Student: A phenylalanine on a loop of Bacillus Exosporium protein D lies against both a strand and a helix of an 86-residue minibinder.

The target is: MADYFLKNEKKYYKKNDRPCNSSNSDSNNCFIQNYTIFGTGDTPQDLDITTGIPRTVFENFTENHNKTLIKFSFSPAFATTIRLTIARLNHRSPLIFTLTPGDIKTFLVEDVLSITFSDTVAPSTLNLFIQQTNCICCSNSNNDESYYYNSCNDAY

The starting binder is: SKYTKKDREEIKQEIADFVEENGFDFEYDDGNIKDEDGNLGAVVQVELDKDGNLAVFLSLDDAGNEDIQELADKLKVKIREILKNH

Predicted starting complex, target first:
């Protein structure tokens, strides 16, 4: 039995979920799974950013396709901007955003390789939530302990 | 490149061994790196699909923690070395 929850009409599975069942004969039967990369469950957490030290909060070592949701709230109380740098698969140049105190933004970015916050001139805190959407495709008719991670284009 | 279940388990174990050797103040359990109070600092995920494609990524839940950041910096290097050997 799969253990999942819905948010914004998408199914979310725990890391150790086994959404596949042994009676499934379709080797391409796939489910959408979301992983919280930064935060707890669906709740943002604070990221403290020290002056002069880049903070890479996510790195994809295997260059897998993905859809990554990045939400942040940056208090107007701080006295610095923050550079957000997002490297992507098959792009030579990263996406670069300047985060300004008072900003509240949501990005949905495909094929993320890394997410880095940098270039502050004063200490700051970013309220941050990052969630990655994956496709879990079952092997044919097994109780295999293997899970896999893929990006999906919401074909379900 | 095609990977097997044996590769996945070996990679997971090599990462676990590295974290245990280099992260004395942290508890490691199946990819979860927690401080002594049980707070999640980082997650390492190693997943294998039915076609032999491997997915490895590291995320930092407490990236403002200098001890977690230091461990994560070392772990990034180690993960690349491990993957090179598989």
């Amino acid at each position: 039995m799969a253990d999942y929850f819905l948010k914004n009409e998408k199914k979310y599975y725990k890391k150790n979920d086994r959404p596949c069942n042994s009676s499934n004969s379709d080797s391409n039967n796939c489910f959408i799974q979301n992983y919280t990369i930064f935060g707890t469950g669906d709740t943002p957490q604070d990221l403290d950013i020290t002056t002069g030290i880049p903070r890479t909060v996510f790195e994809n070592f295997t260059e897998n396709h993905n859809k990554t949701l990045i939400k942040f709230s940056f208090s107007p109380a701080f006295a610095t901007t923050i550079r957000l740098t997002i490297a992507r698969l098959n792009h030579r140049s990263p996406l670069i955003f300047t985060l300004t105190p008072g900003d509240i933004k949501t990005f949905l970015v495909e094929d993320v390789l890394s997410i880095t916050f940098s270039d502050t001139v004063a200490p700051s805190t970013l309220n941050l939530f990052i969630q990655q959407t994956n496709c879990i495709c079952c092997s044919n008719s097994n109780n295999d302990e293997s899970y896999y991670y893929n990006s999906c284009n919401d074909a379900y | 490149s095609k990977y097997t279940k044996k590769d996945r388990e070996e990679i997971k174990q090599e990462i676990a061994d590295f974290v245990e050797e280099n992260g004395f103040d942290f508890e490691y359990d199946d990819g979860n790196i927690k401080d002594e109070d049980g707070n999640l600092g980082a997650v390492v995920q190693v997943e294998l699909d039915k076609d032999g494609n491997l997915a490895v990524f590291l995320s930092l839940d407490d990236a403002g923690n200098e001890d977690i950041q230091e461990l994560a910096d070392k772990l990034k290097v180690k993960i690349r070395e491990i993957l090179k050997n598989h």

How do they meet?

Tutor: That residue is target Phe61. Binder strand 4 pairs with the target backbone at Val57, Glu59 and Phe61, while binder helix 2 covers the ring. All structures here are computer models, and all outcomes are predicted from them rather than measured. Each mutant is compared with the template, the best binder so far.

Student: Binder Ser59, on strand 4, rests against target Ile37. Does p.Ser59Met leave binding increased, decreased or unchanged?

Tutor: About unchanged, by prediction, so the template stays. Methionine still touches target Ile37, and a shifted pose brings binder Phe57 against target Tyr35, with no clear benefit.

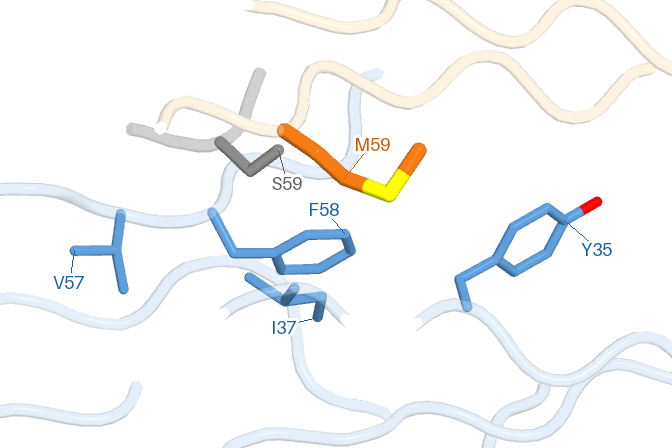
The p.Ser59Met site, with the old side chain gray, the new one orange, and target Tyr35, Ile37, Val57 and Phe58 blue. The close-ups each come from a single predicted structure, whose polar contacts are dashed; the text follows the consensus of the predictions, so the two can differ.

Student: Binder Glu47 on strand 3 touches target Tyr147, and binder Phe57 on strand 4 touches target Phe58 and Asn60. Would p.Glu47Phe/p.Phe57Gly be a gain or a loss?

Tutor: A predicted loss, with no reliable pose. Glycine removes the ring and may loosen the pairing strand, though neither mutation is isolated.

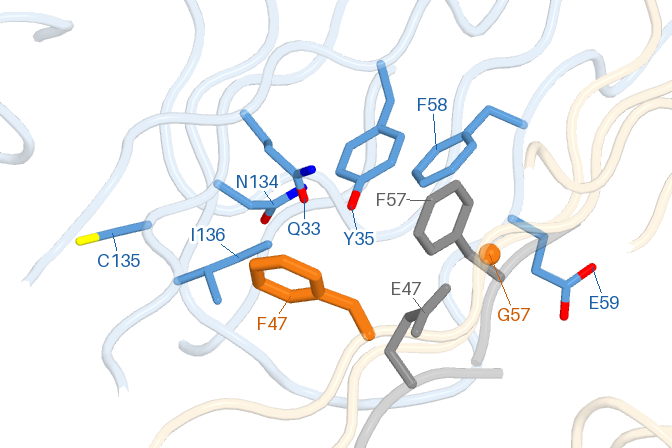
Mutations p.Glu47Phe/p.Phe57Gly with target Tyr35, Phe58 and Ile136.

Student: Binder Lys50, in a loop, meets target Ser139, and binder Ser59 meets target Ile37. Would p.Lys50Glu/p.Ser59Ala be preferred over the template?

Tutor: No, the template is predicted to bind better. The mutant's placement is uncertain; the charge reversal or alanine's modest strand preference might be responsible.

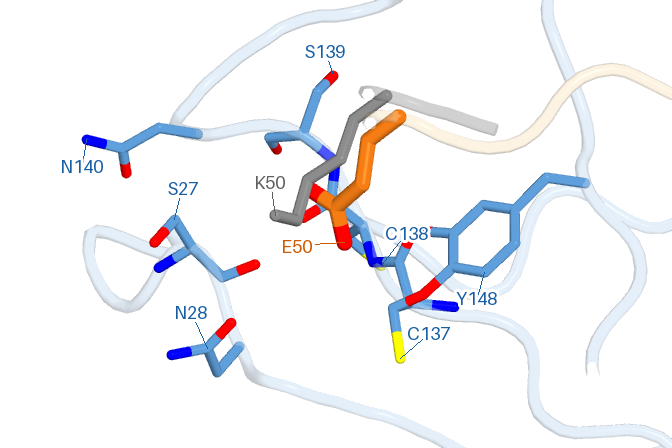
Mutation p.Lys50Glu, overlaid on the template pose, near target Cys138 and Ser139.

Student: Binder Lys76, on helix 2, lies against target Phe61 and forms a salt bridge with target Glu59. Is binding lower or higher after p.Lys76Ile?

Tutor: Lower, as modelled, and no pose is dependable. Isoleucine is shorter and uncharged, so losing the salt bridge is the likely cost.

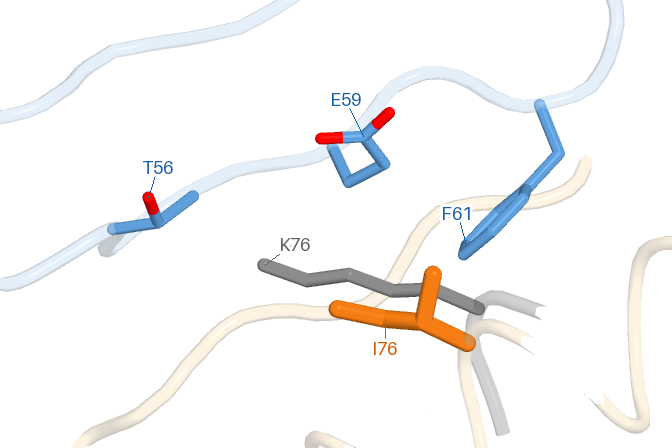
Mutation p.Lys76Ile with target Thr56, Glu59 and Phe61.

Student: What would you expect from p.Lys50Leu/p.Lys76Glu, replacing the lysines that meet target Ser139 and Glu59?

Tutor: Expect weaker binding, likely. The binder has no trustworthy placement. Its new glutamate could repel target Glu59, although the loop mutation may contribute.

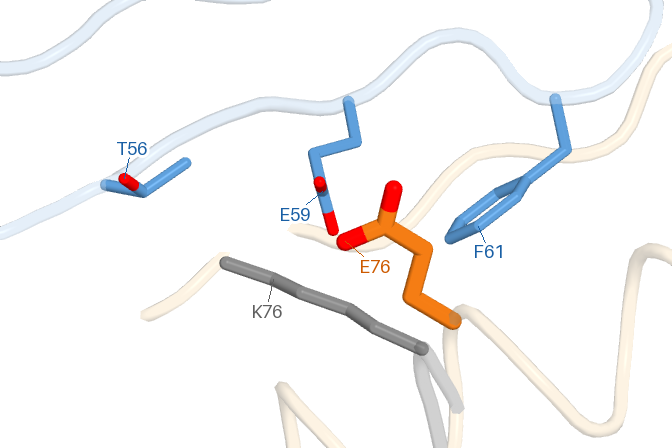
Mutation p.Lys76Glu with target Thr56, Glu59 and Phe61.

Student: Binder Asp49, on strand 3, makes no consistent target contact. How would you classify p.Asp49Asn?

Tutor: Predicted binding is essentially unchanged. Asparagine finds no steady partner either, which may be why. The pose moves, and binder Gln45 leaves target Tyr35.

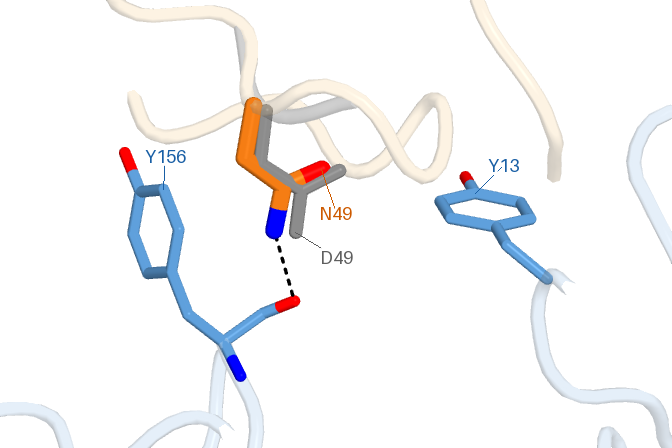
Mutation p.Asp49Asn, with the template overlaid on the new pose, and target Tyr13 and Tyr156.

Student: Binder Ala55, on strand 4, only grazes target Thr62 and Asn64. Is p.Ala55Asn a gain or a loss?

Tutor: Neither one, by prediction. Asparagine hydrogen-bonds to target Thr62 and binder Phe57 reaches target Tyr35, but binder Leu54 loses its packing against that threonine as the pose shifts. These changes may cancel.

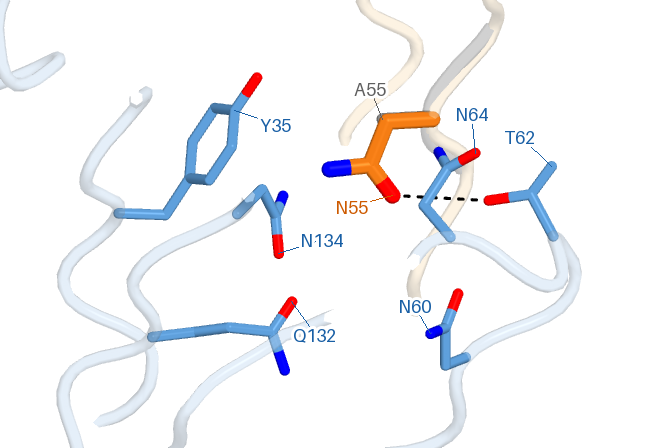
Mutation p.Ala55Asn, with the template overlaid on the new pose, near target Tyr35, Thr62 and Asn64.

Student: Binder Phe57 touches target Phe58 and Asn60, while Lys76 and Ile79 of binder helix 2 cover target Phe61. Would p.Phe57Leu/p.Lys76Arg/p.Ile79Arg be preferred?

Tutor: No, the template binds better in the predictions. No convincing pose emerges. Losing the binder's ring or putting a charge in place of its Ile79 could spoil nonpolar packing, but the effects are entangled.

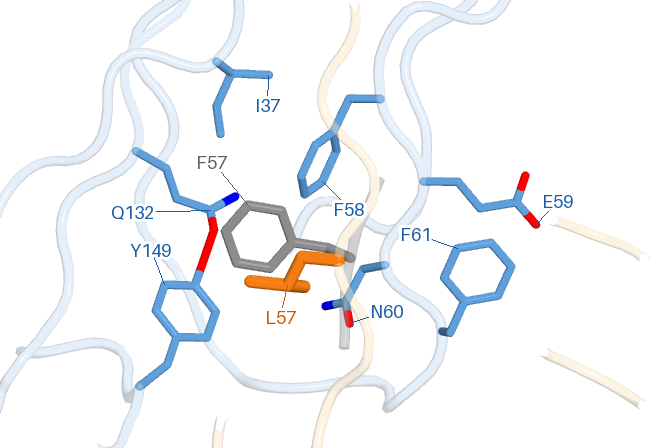
Mutation p.Phe57Leu, overlaid on the template pose, near target Ile37, Phe58 and Asn60.

Student: Binder Gln45 on strand 3 touches target Tyr35, and binder Leu60 on strand 4 pairs backbones with target Val57. Is binding lower or higher after p.Gln45Leu/p.Leu60Tyr?

Tutor: Neither; it is computed to be essentially the same. In a shifted pose, leucine keeps target Tyr35, while the new tyrosine trades the pairing for packing and a hydrogen bond to the backbone of target Thr56. Binder Asp61 also meets target Phe38. It looks like an even exchange.

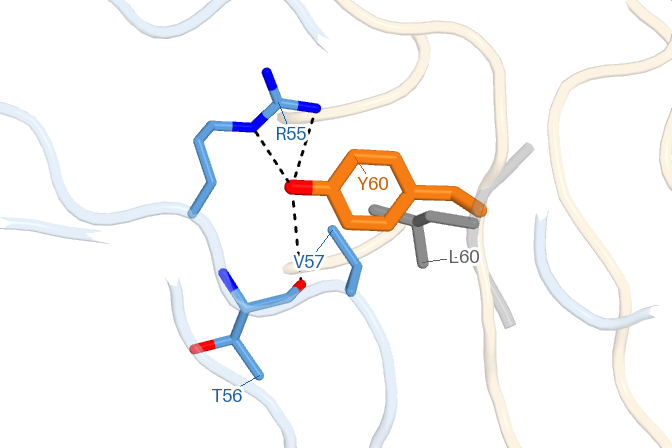
Mutation p.Leu60Tyr with target Arg55, Thr56 and Val57.

Student: Binder Val56, on strand 4, packs against target Phe61 and Thr62 and bonds to them through its backbone; binder Ser59 touches target Ile37. What would you expect from p.Val56Trp/p.Ser59Leu?

Tutor: Expect weaker binding, probably, with the pose unresolved. Tryptophan may be too bulky beside the paired backbones, though the leucine cannot be excluded.

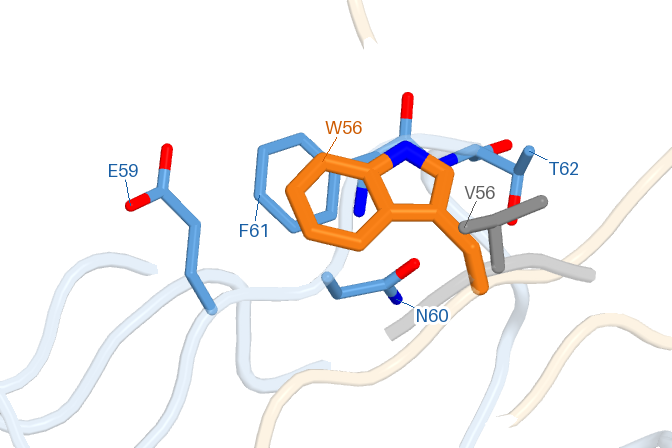
Mutation p.Val56Trp, overlaid on the template pose, near target Phe61 and Thr62.

Student: Binder Asp49 has no steady partner, binder Lys50 touches target Ser139, and binder Leu60 pairs with target Val57. Classify the effect of p.Asp49Asn/p.Lys50Glu/p.Leu60Ala.

Tutor: Predicted binding is decreased, with no reliable pose. Since p.Asp49Asn alone is neutral, suspicion falls on the charge reversal or the trimmed leucine.

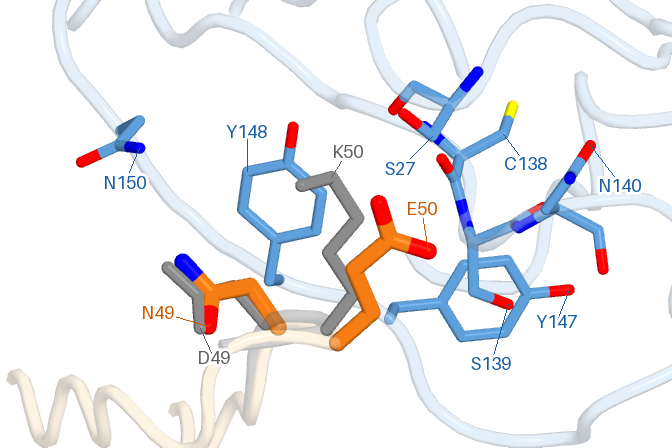
Mutations p.Asp49Asn/p.Lys50Glu, overlaid on the template pose, near target Ser139 and Tyr147.

Student: Binder Lys5 on helix 1 forms a salt bridge with target Asp144, binder Ser59 touches target Ile37, and binder Asp61, in a loop, skims the target around Phe38. Is p.Lys5Glu/p.Ser59Ile/p.Asp61Ile a gain or a loss?

Tutor: A computed loss. Glutamate could repel target Asp144, but without a dependable pose, contacts cannot single out a cause.

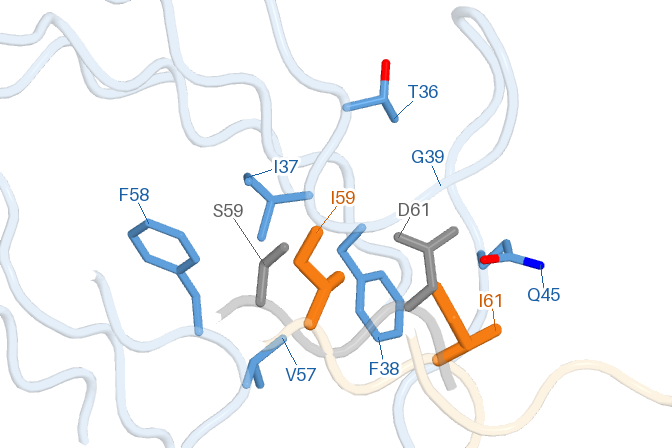
Mutations p.Ser59Ile/p.Asp61Ile with target Ile37, Phe38 and Val57.

Student: Binder Phe57 lies against target Phe58. Binder Leu58 on strand 4 and Arg80 on helix 2 both touch target Phe61, and hold target Glu59 by backbone pairing and a salt bridge respectively. Would p.Phe57Asp/p.Leu58Ile/p.Arg80Lys be preferred?

Tutor: No, the template is predicted to bind better, and the mutant cannot be placed with confidence. Aspartate probably suits the aromatic surface poorly, though the conservative mutations may matter too.

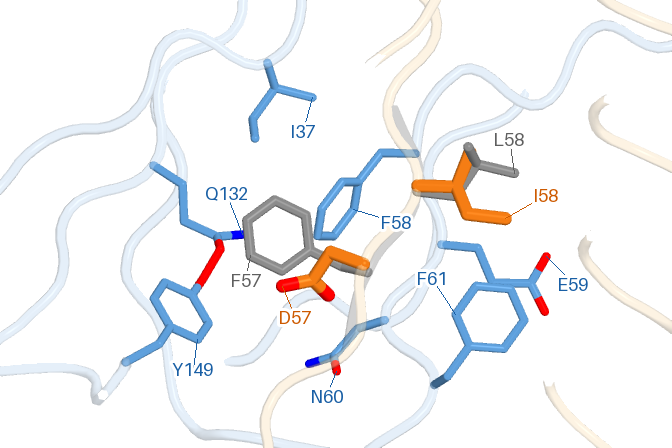
Mutations p.Phe57Asp/p.Leu58Ile, overlaid on the template pose, near target Phe58, Glu59 and Phe61.

Student: Binder Glu47 touches target Tyr147, binder Asp49 lacks a steady partner, and binder Asp61 skims target Phe38. Is binding lower or higher after p.Glu47His/p.Asp49Ala/p.Asp61Ile?

Tutor: Far higher, by prediction, and this becomes the template. Histidine meets target Tyr35, alanine target Ile136, and isoleucine target Phe38. As the pose shifts, binder Phe57 gains target Tyr35 and Gln132, binder Asp51 gains target Cys138, and binder Gln45 leaves the tyrosine. Shedding carboxylates probably makes this largely nonpolar face easier to bury, but no single mutation earns the credit.

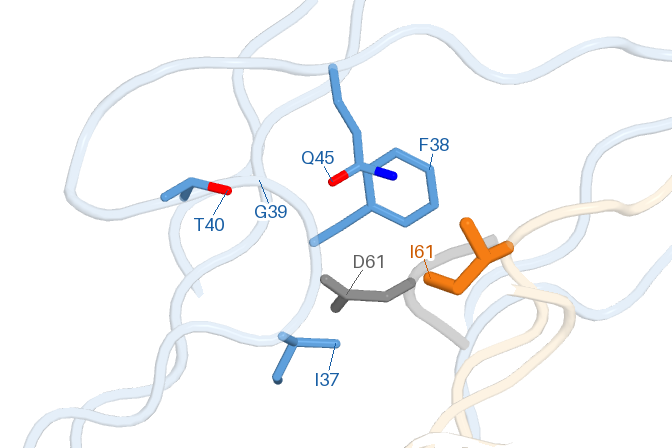
Mutation p.Asp61Ile with target Ile37, Phe38 and Gly39.

Student: Binder Ala63, in a loop, touches target Arg55 and bonds to it through the backbone. Binder Ile79 and Arg80 cover target Phe61, the latter also bridging to target Glu59. What would you expect from p.Ala63Leu/p.Ile79Gln/p.Arg80Leu?

Tutor: Expect much weaker binding, with no credible pose. Losing the salt bridge and putting a polar group beside target Phe61 are plausible causes.

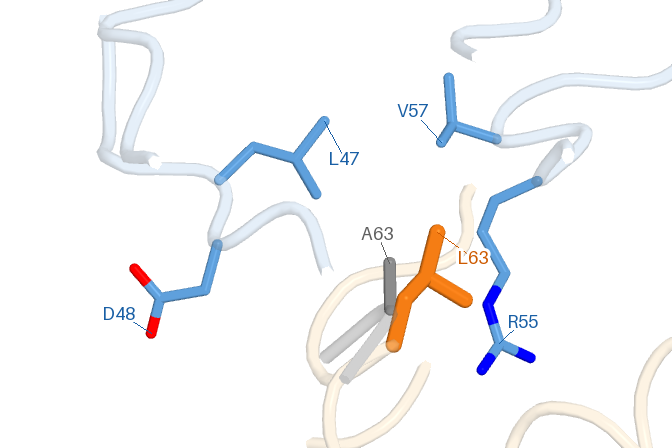
Mutation p.Ala63Leu, overlaid on the template pose, near target Leu47, Arg55 and Val57.

Student: Binder Ser59 now only brushes target Ile37, Val57 and Phe58, while binder Lys76 still holds target Glu59 and Phe61. Classify the effect of p.Ser59Met/p.Lys76Arg.

Tutor: Predicted binding is increased, and both mutations join the template. Methionine reaches target Ile37, Phe38, Val57, Phe58 and Ile130; arginine keeps the packing and salt bridge. Binder Ala63 eases off target Arg55. Filling that nonpolar hollow probably helps. Methionine is neutral in the starting binder, so it may need the newer pose, or arginine may contribute.

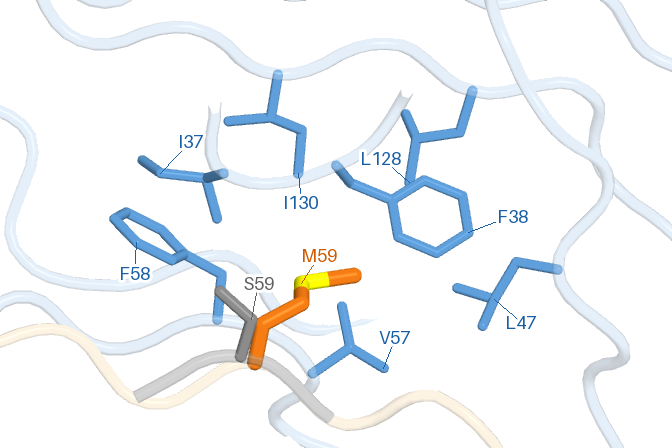
Mutation p.Ser59Met with target Ile37, Phe38, Val57, Phe58 and Ile130.

Student: Binder Ala63 now makes only glancing contact with target Leu47, Asp48, Arg55 and Val57. Would p.Ala63Leu alone be a gain or a loss?

Tutor: A predicted gain, and it is carried forward. Leucine settles against target Leu47 and Val57, apparently spanning a gap that alanine leaves. This suggests the helix mutations caused the loss when they accompanied it, although the template differs.

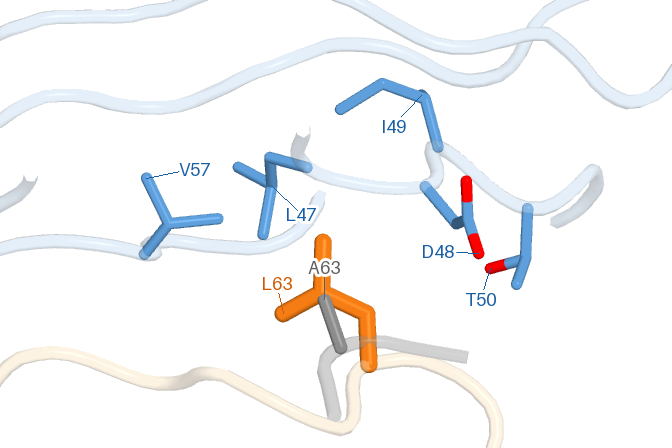
Mutation p.Ala63Leu with target Leu47, Ile49 and Val57.

Student: Binder His47 touches target Tyr35, binder Ile61 touches target Phe38, and Gln69 of binder helix 2 touches target Arg55. Would p.His47Leu/p.Ile61Leu/p.Gln69Trp be preferred?

Tutor: No, the template is predicted to bind far better. The pose shifts: binder Leu47 moves to target Gln33 and Ile136, binder Leu61 loses target Phe38, and hydrogen bonds to target Thr36 and Thr62 disappear. Tryptophan spreads over target Arg55, Thr56 and Val57, and new bonds reach the target backbone at Cys137 and Ser139. These seemingly cannot replace the lost contacts, though no mutation is isolated.

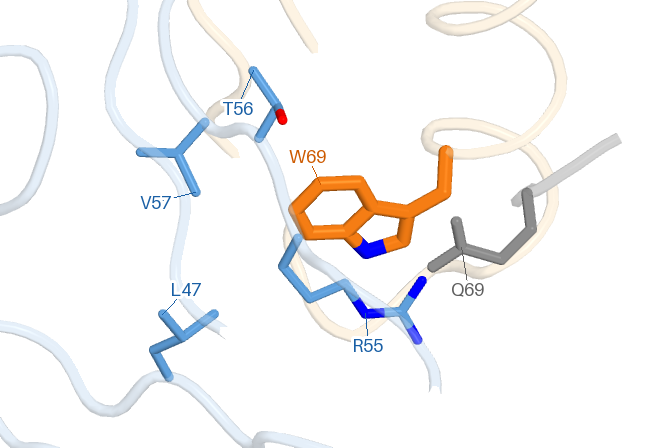
Mutation p.Gln69Trp with target Arg55, Thr56 and Val57.

Student: Which design ranks best overall?

Tutor: The one carrying p.Glu47His/p.Asp49Ala/p.Ser59Met/p.Asp61Ile/p.Ala63Leu/p.Lys76Arg. Its interface is confidently modelled, and its predicted binding is far better than the start's.

Its sequence is: SKYTKKDREEIKQEIADFVEENGFDFEYDDGNIKDEDGNLGAVVQVHLAKDGNLAVFLMLIDLGNEDIQELADKLRVKIREILKNH

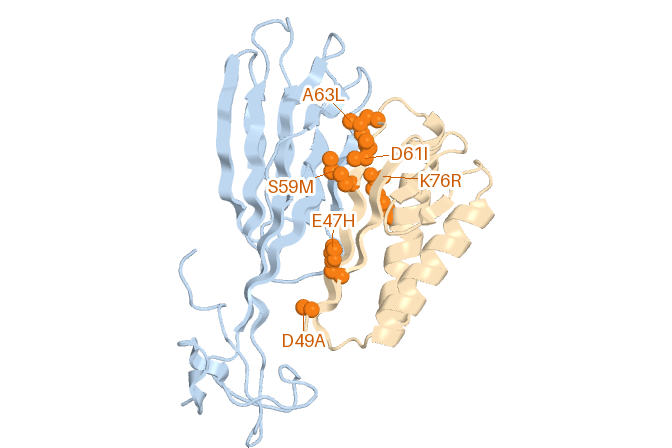
The final complex, with the target pale blue, the binder pale orange, and side chains differing from the start as orange spheres.

Student: What does this target want from a binder?

Tutor: The predictions favor a strand in which binder Val56, Leu58 and Leu60 pair with target Phe61, Glu59 and Val57. Beside it, they favor nonpolar cover for target Phe61, supplied by binder Ile79 and Leu83, and long positive side chains at binder positions 76 and 80 for target Glu59.

They also favor uncharged packing across the neighboring face: binder His47 and Phe57 against target Tyr35, a small binder Ala49 at target Ile136, a flexible binder Met59 in the hollow by target Ile37 and Phe58, binder Ile61 on target Phe38, and binder Leu63 against target Leu47 and Val57.

They disfavor losing the positive charge at binder position 76. Judging from combined mutations only, they also argue against acids facing the nonpolar surface, removing the ring of binder Phe57, great bulk at binder position 56, and polar replacements for binder Ile79.